# Designing a minibinder against CheD

The target is CheD from Chromobacterium, a glutamine deamidase that modifies chemoreceptors. The site spans beta strands near its N-terminus and the helices beside them, where a 64-residue minibinder lays its own strands.

Target sequence: MTDDSLALSTVLGSCISVCIYDHVQAIGGMNHFMLPGEGKLSMRNGGISSMMYGANAMEQLVNGLLKYGAVRERLVAKVFGGGMVVDQIQHIKIGERNVEFVNDYLTAEGIPIKSSDVLGTSARKIVFSPRSGKVYLKKIAKNNVVTKIAKFEAGYESSINRQDRVFSNVEWFD

Starting binder: MIFVLKIFNGDKTILEIEKPGPFIIVAEPESKKDKKDSVKLILSYQENGKPKPEVIINIELKKK

Backbone model:
Amino acid sequence: MTDDSLALSTVLGSCISVCIYDHVQAIGGMNHFMLPGEGKLSMRNGGISSMMYGANAMEQLVNGLLKYGAVRERLVAKVFGGGMVVDQIQHIKIGERNVEFVNDYLTAEGIPIKSSDVLGTSARKIVFSPRSGKVYLKKIAKNNVVTKIAKFEAGYESSINRQDRVFSNVEWFD
Amino acid sequence: MIFVLKIFNGDKTILEIEKPGPFIIVAEPESKKDKKDSVKLILSYQENGKPKPEVIINIELKKK
């Protein structure tokens, strides 16, 4: 087993995580995002279209890897998330939109998807080892946890649609 | 279980962010010339559709 001590973990409901890795340089990166709700935020203009959230997440990941020494032709991706964790038609479309956007982006960038586990009705916990490119995945089938994830994601989606919330917990890092 | 971003070094939690927005983490490998087993993590996130300054975390990796 290739193991290093460094691991990154996140939990996904309808959100998407893309893990990208260059095995020669041993440079990896991970994002976590969701596209805004259907239609509404694409008309919202804080200077940026709603697709900008997804494009930012993907561009910053890819460009960050390249900036720090990855070679574009060696990048491979693994894609996770996009689950329907609540019984709502809007959430079905959100997951499908997230996956379609990521697939289109990676195809346009020439980055192959080496593996994926997307859509369905499960929430997921992933653990990414950026120095090896390995991802461990556990599907979350129960119930209280899935509800908490869905509740957080619903609040996150509302915050994006209003654009009047500031996420401040990260600003104190150097 | 809470929706978080967690960063581990072995069994030690280095960072945990509850309810992060969209984020990107890139792990830059150790300097090739130094051969030290360390990693620089670069955390990028956005706020109101705009990129925020990077947060840099330097981690000395443990053997094993």

All structures here are computed, and each swap's effect is inferred from how a prediction rates the interface, with nothing measured. Each round alters the incumbent, the best binder so far, and swaps always refer to binder residues.

## Round 1: Phe8→Pro, Ala27→Ser

Phe8 packs against target Ala7 and pairs with its backbone. Ala27 pairs with target Gly28 and rests on Pro130. What do proline and serine do here?

Result: Predicted affinity is lower, and the incumbent stays. In a different pose, Pro8 has no steady contact and Ser27 hydrogen-bonds to target Arg131. Proline lacks a backbone NH, so it probably disrupts strand pairing, though serine may share the blame.

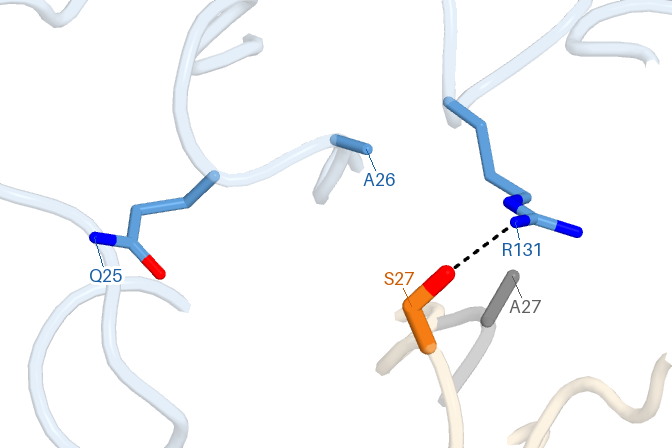
Ala27→Ser near target Gln25, Ala26 and Arg131, with the old binder laid onto the new pose, the old side chain gray, the new one orange and target residues blue. Throughout, dashed lines are the polar contacts of just the one model drawn; the text goes by what most predictions agree on, which may be fewer bonds.

## Round 2: Lys6→Asn, Ile57→Phe, Leu61→Gly

Lys6 pairs with the backbone of target Ser9, Ile57 has no steady contact, and binder Leu61 packs against target Leu6 and Arg131. How does this trio fare?

Result: It is predicted to be damaging and is dropped. The model cannot place the binder reliably. Glycine removes a hydrophobic side chain from the interface, a plausible but unisolated cause.

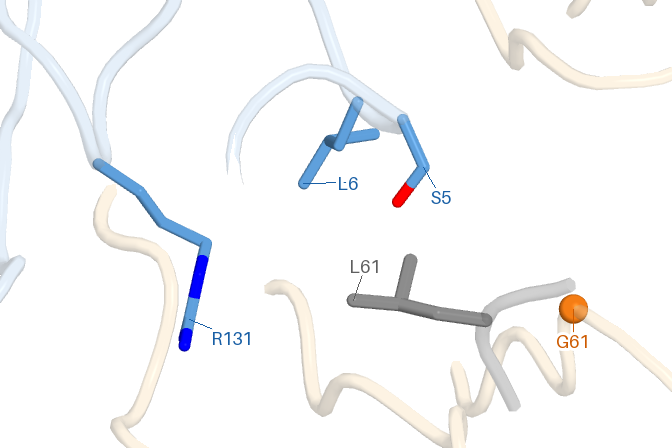
Leu61→Gly with target Ser5, Leu6 and Arg131.

## Round 3: Leu5→Gln, Ser44→Thr

Leu5 grazes target Ser9 and Met30, and Ser44 grazes target Gln60. Do these light contacts matter?

Result: The swaps are predicted to be tolerated, without displacing the incumbent. Gln5 loses contact, while Thr44 still brushes Gln60. The pose shifts: binder Phe3 and Val4 lose contacts, but binder Thr13 and Leu15 pair with the target's N-terminal backbone, perhaps compensating.

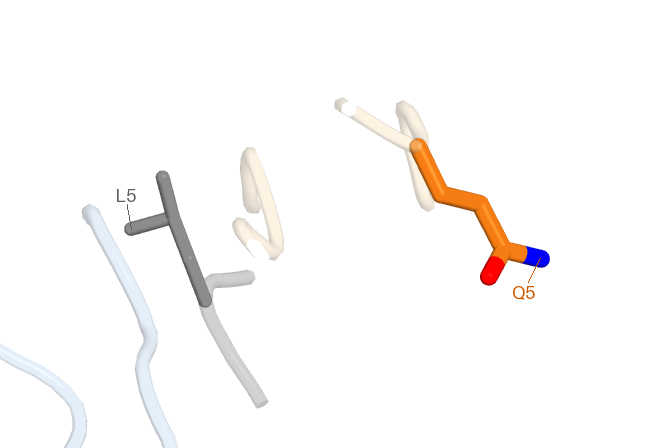
Leu5→Gln, with the old binder laid onto the new pose and no target residue close enough to draw.

## Round 4: Leu43→Glu, Lys52→Tyr

Neither Leu43, in a strand, nor Lys52, in a loop, steadily touches the target. What follows from changing both?

Result: Predicted affinity is far lower, no reliable pose emerges, and the pair is discarded. Interface contacts do not explain this. If Leu43 supports the binder's core, a charge there could destabilize the fold.

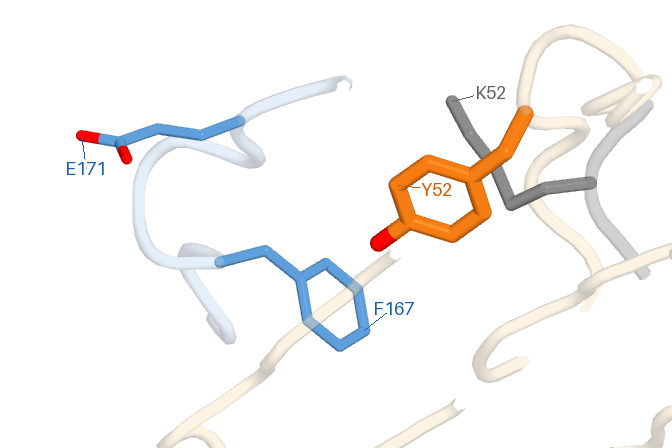
Lys52→Tyr with target Phe167 and Glu171.

## Round 5: Gly21→Met, Ile25→Tyr, Leu61→Ser

Gly21 skims target His32 and Tyr156. Ile25 packs against target Leu8 and pairs with the Met30 backbone, while binder Leu61 meets target Leu6 and Arg131. What happens when all three change?

Result: The set is expected to reduce affinity sharply and is rejected, with the binder's placement uncertain. Tyrosine may crowd the paired strands, and serine, like glycine earlier, cannot supply leucine's nonpolar surface.

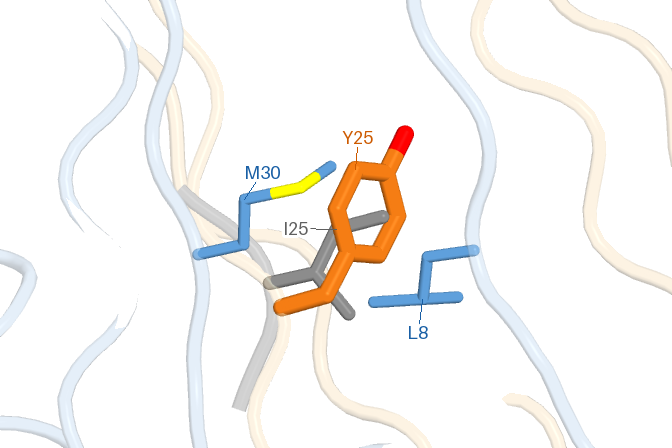
Ile25→Tyr with target Leu8 and Met30.

## Round 6: Asn9→Ser, Pro22→Trp

Asn9 hydrogen-bonds to target Ser5, and Pro22 sits against target Phe33 and Tyr156. What comes of shrinking one and enlarging the other?

Result: Predicted affinity is about the same, so the incumbent remains. Ser9 only brushes target Ser5 and Leu6. Trp22 keeps Phe33 and trades Tyr156 for target Ala57 and Gln60, suggesting room for bulk, with gains and losses roughly cancelling.

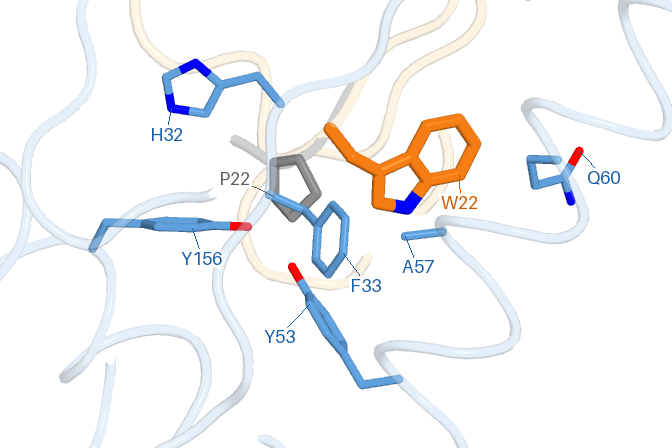
Pro22→Trp with target His32, Phe33, Tyr53, Ala57, Gln60 and Tyr156.

## Round 7: Phe3→Leu, Phe8→Tyr

Phe3 lies against target His32 and Phe152, and Phe8 against target Ala7. How much do these particular rings matter?

Result: Both swaps together are predicted to be tolerated, but are not kept. Leu3 merely grazes target Val11. Tyr8 retains the Ala7 contacts and adds target Ser9, so Phe3's packing seems dispensable in this setting.

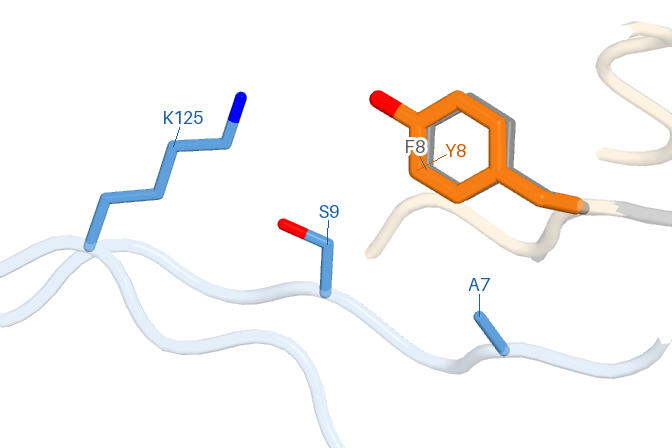
Phe8→Tyr with target Ala7, Ser9 and Lys125.

## Round 8: Lys6→Asp, Leu15→Val, Ile42→Leu

Lys6 pairs with target Ser9, Leu15 has no steady contact, and Ile42 packs against target Tyr68. What does a charge reversal with two conservative swaps do?

Result: Predicted affinity hardly changes, and the incumbent holds. Leu42 keeps Tyr68. In a shifted pose Asp6 disengages, while binder Val15 and Thr13 pair with the target backbone between Ser5 and Ser9. As in round 3, the binder's second strand appears able to stand in for its first.

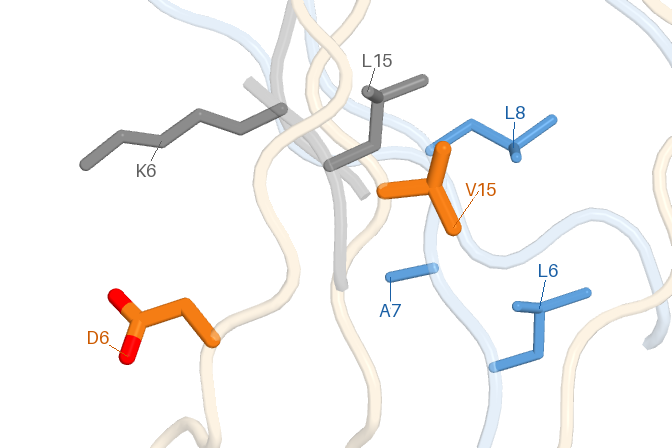
Leu15→Val and Lys6→Asp near target Leu6, Ala7 and Leu8, with the old binder laid onto the new pose.

## Round 9: Ala27→Val, Gln46→Arg

Ala27 meets target Gly28 and Pro130, while Gln46 just reaches target Tyr53. What do larger side chains bring?

Result: They are predicted to be tolerated and are not carried forward. Val27 keeps its contacts and adds target Leu6, and Arg46 brushes target Asn56. Binder Val39 loses Leu6 as the pose shifts, so packing may simply be redistributed.

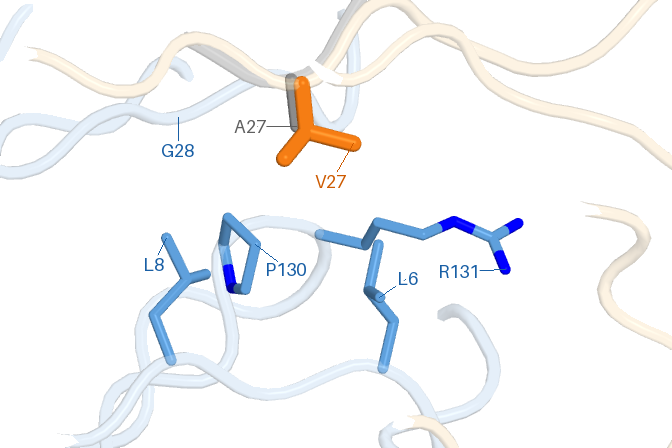
Ala27→Val with target Leu6, Leu8, Gly28, Pro130 and Arg131.

## Round 10: Glu18→Ile, Pro22→Met, Ile25→Gln

Glu18 has no steady contact, Pro22 touches target Phe33 and Tyr156, and Ile25 touches target Leu8 and Met30. How does this reshuffling of polarity fare?

Result: It is expected to reduce affinity and is set aside, with no trustworthy pose. Glutamine plausibly suits the nonpolar surroundings of position 25 poorly, although the other swaps may contribute.

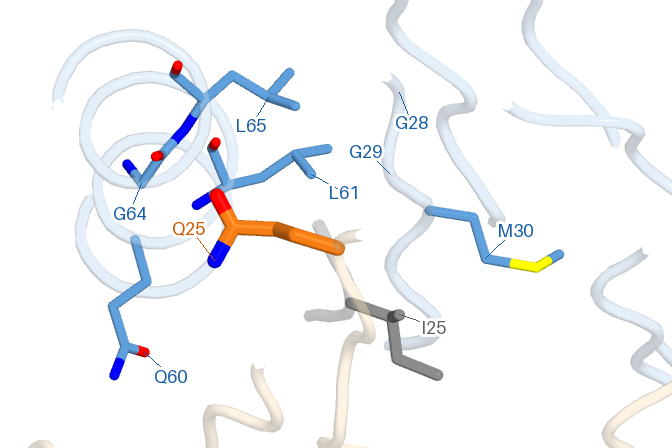
Ile25→Gln with target Gly28, Gly29, Met30, Gln60, Leu61, Gly64 and Leu65.

## Round 11: Met1→Phe, Ile7→Leu, Glu18→Leu

Met1 grazes target Lys148, Ile7 packs against target Leu8, and Glu18 makes no lasting contact. What do three hydrophobic replacements do?

Result: Predicted affinity is lower, the pose is uncertain, and the incumbent stands. The contacts offer no clear explanation. Both rounds that make position 18 hydrophobic lose ground, but neither isolates that swap.

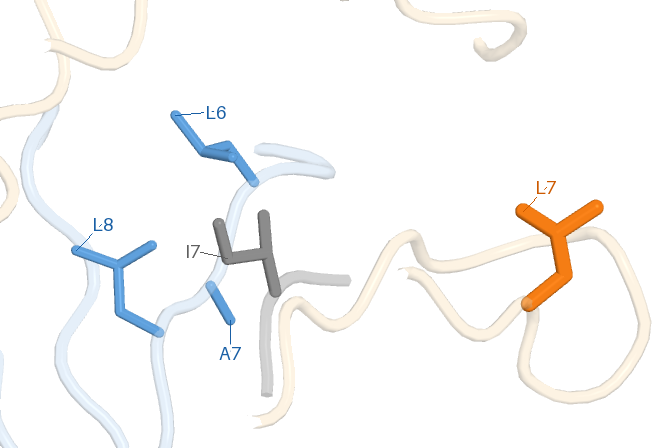
Ile7→Leu near target Leu6, Ala7 and Leu8, with the variant laid onto the earlier design's pose.

## Round 12: Ile25→Val, Ile42→Trp

Ile25 packs against target Leu8 and pairs with Met30, and Ile42 meets target Tyr68. What follows from trimming the first and enlarging the second?

Result: The pair is predicted to be advantageous and becomes the incumbent. Both positions keep their partners, while a pose shift breaks the salt bridge from binder Asp37 to target Arg131. Valine retains strand-friendly branching with less bulk, and tryptophan offers Tyr68 a broad aromatic face. Either could explain the gain.

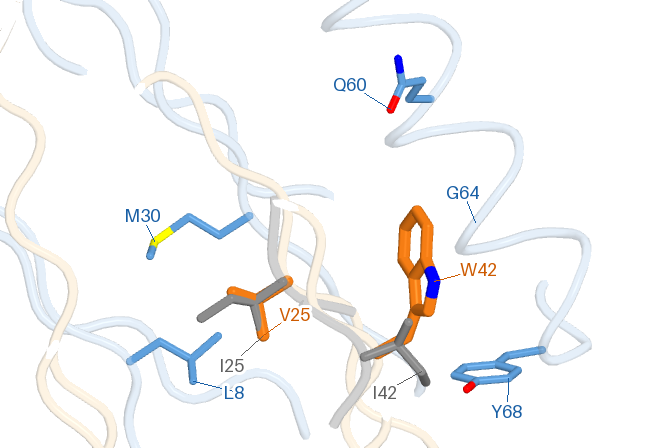
Ile25→Val and Ile42→Trp with target Leu8, Met30, Gln60, Gly64 and Tyr68.

## Round 13: Phe8→Leu, Val26→Ile

In the incumbent, Phe8 pairs with target Ala7 and packs against Ala7 and Ser9. Val26 lies on target Gly64, Leu65 and Tyr68. How do leucine and isoleucine compare?

Result: Predicted affinity is higher, and both swaps are kept. Binder Leu8 preserves the Ala7 contacts and reaches target Val127, while Ile26 adds target Ile27. With the pose shifted, binder Val25 also packs against target Met30. Isoleucine's extra carbon may better fill the space beside Gly64, though the credit cannot be divided.

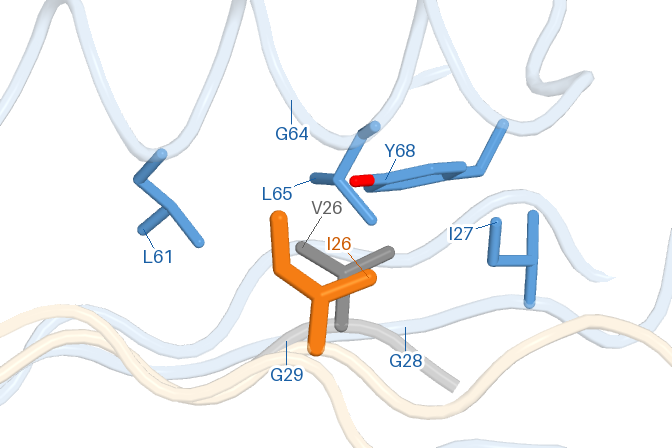
Val26→Ile with target Ile27, Gly28, Gly29, Leu61, Gly64, Leu65 and Tyr68.

## Round 14: Met1→Leu, Val25→Trp, Trp42→Phe

Met1 now packs against target Phe152, Val25 against target Leu8 and Met30, and Trp42 against target Tyr68. What does redistributing this bulk do?

Result: The swaps are predicted to be severely damaging and are discarded. Phe42 keeps Tyr68, but Leu1 only grazes Phe152. In the shifted pose, Trp25 loses its backbone pairing and only skims target Met30 and Gln60. Together with the tyrosine in round 5, this suggests that position 25 lacks room for a ring.

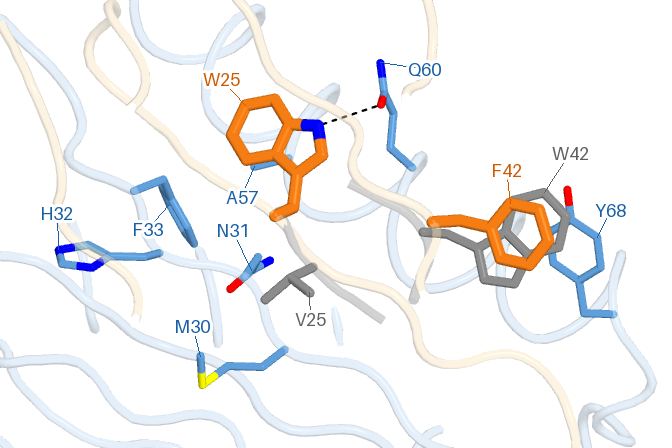
Val25→Trp and Trp42→Phe near target Met30, Asn31, His32, Phe33, Ala57, Gln60 and Tyr68, with the old binder laid onto the new pose.

## Round 15: Pro22→Asp, Glu28→Tyr, Gln46→Tyr

Pro22 rests on target Phe33 and Tyr156. Glu28 grazes target Arg131, and Gln46 grazes target Tyr53. What do an acid and two tyrosines bring?

Result: The trio is expected to enhance affinity and becomes the incumbent. The pose shifts, and Asp22 keeps proline's packing partners while adding hydrogen bonds to target Tyr53 and Tyr156 and a salt bridge to Arg165. Tyr28 packs against target Ile27 and Tyr68, and Tyr46 against Arg165. A carboxylate can satisfy these donors as tryptophan and methionine cannot, but the new tyrosines may matter as much.

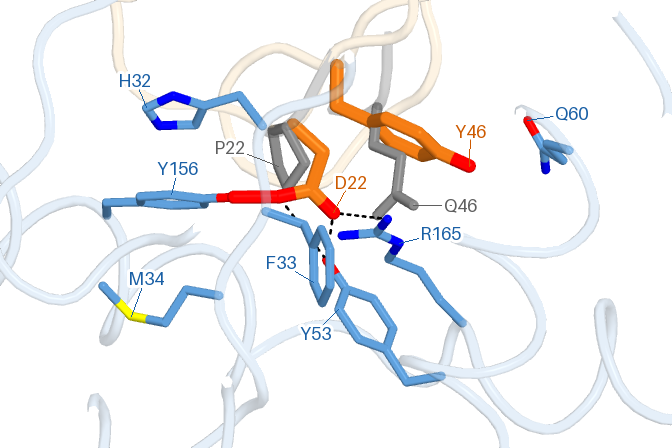
Pro22→Asp and Gln46→Tyr with target His32, Phe33, Met34, Tyr53, Gln60, Tyr156 and Arg165.

## Round 16: Pro51→Phe, Ile57→Val

Neither Pro51, in a loop, nor Ile57, in a strand, has a steady target contact. What does changing them do?

Result: Predicted affinity is lower, so the incumbent stays. Phe51 only brushes target Gln60, Val57 makes no steady contact, and binder Val25 loses its packing against target Met30. These changes explain little, and the swaps may instead loosen the binder's fold.

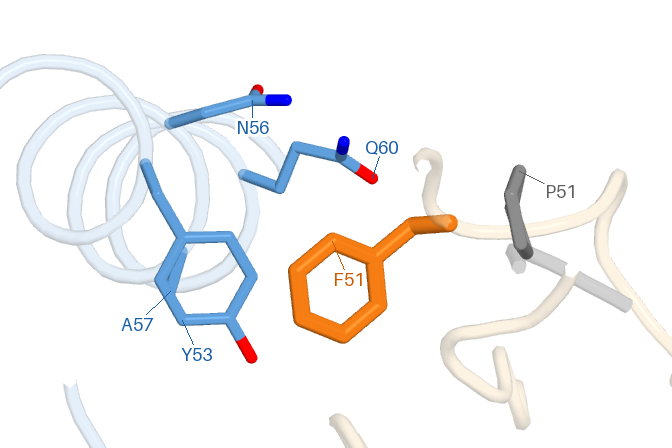
Pro51→Phe near target Tyr53, Asn56, Ala57 and Gln60, with the old binder laid onto the new pose.

## What CheD wants from a binder

The best design comes from round 15 and carries Phe8→Leu, Pro22→Asp, Ile25→Val, Val26→Ile, Glu28→Tyr, Ile42→Trp and Gln46→Tyr. Its interface is modelled with confidence, and its predicted affinity is far higher than the starting binder's.

Final binder: MIFVLKILNGDKTILEIEKPGDFIVIAYPESKKDKKDSVKLWLSYYENGKPKPEVIINIELKKK

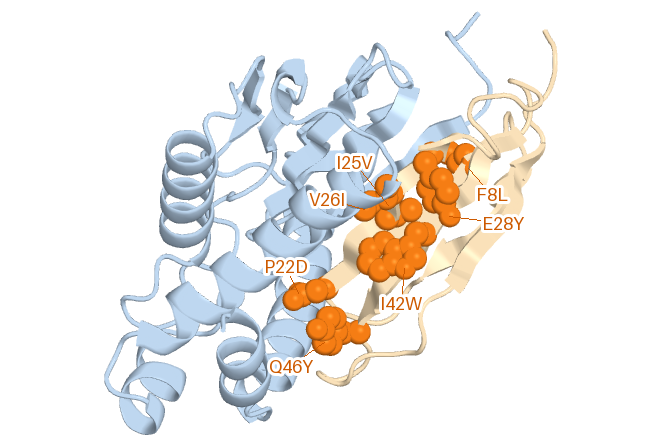
The final complex, with the target pale blue, the binder pale orange and side chains that differ from the start as orange spheres.

The predictions favor backbone pairing along two target strands: binder positions 6, 8 and 10 with target Ser9, Ala7 and Ser5, and binder Phe23, Val25 and Ala27 with target His32, Met30 and Gly28. They favor compact, branched hydrophobic side chains at binder positions 25 and 26, and leucine at 8 and 61. Aromatics at binder positions 28 and 42 suit target Tyr68, while an acid at 22 and a tyrosine at 46 suit the polar patch around target Arg165.

They disfavor proline at binder position 8, rings or glutamine at 25, and glycine or serine at 61. Swaps at positions with no steady contact, such as 18, 43 and 57, also call for caution. Every round combines swaps, so each single-position preference remains an inference.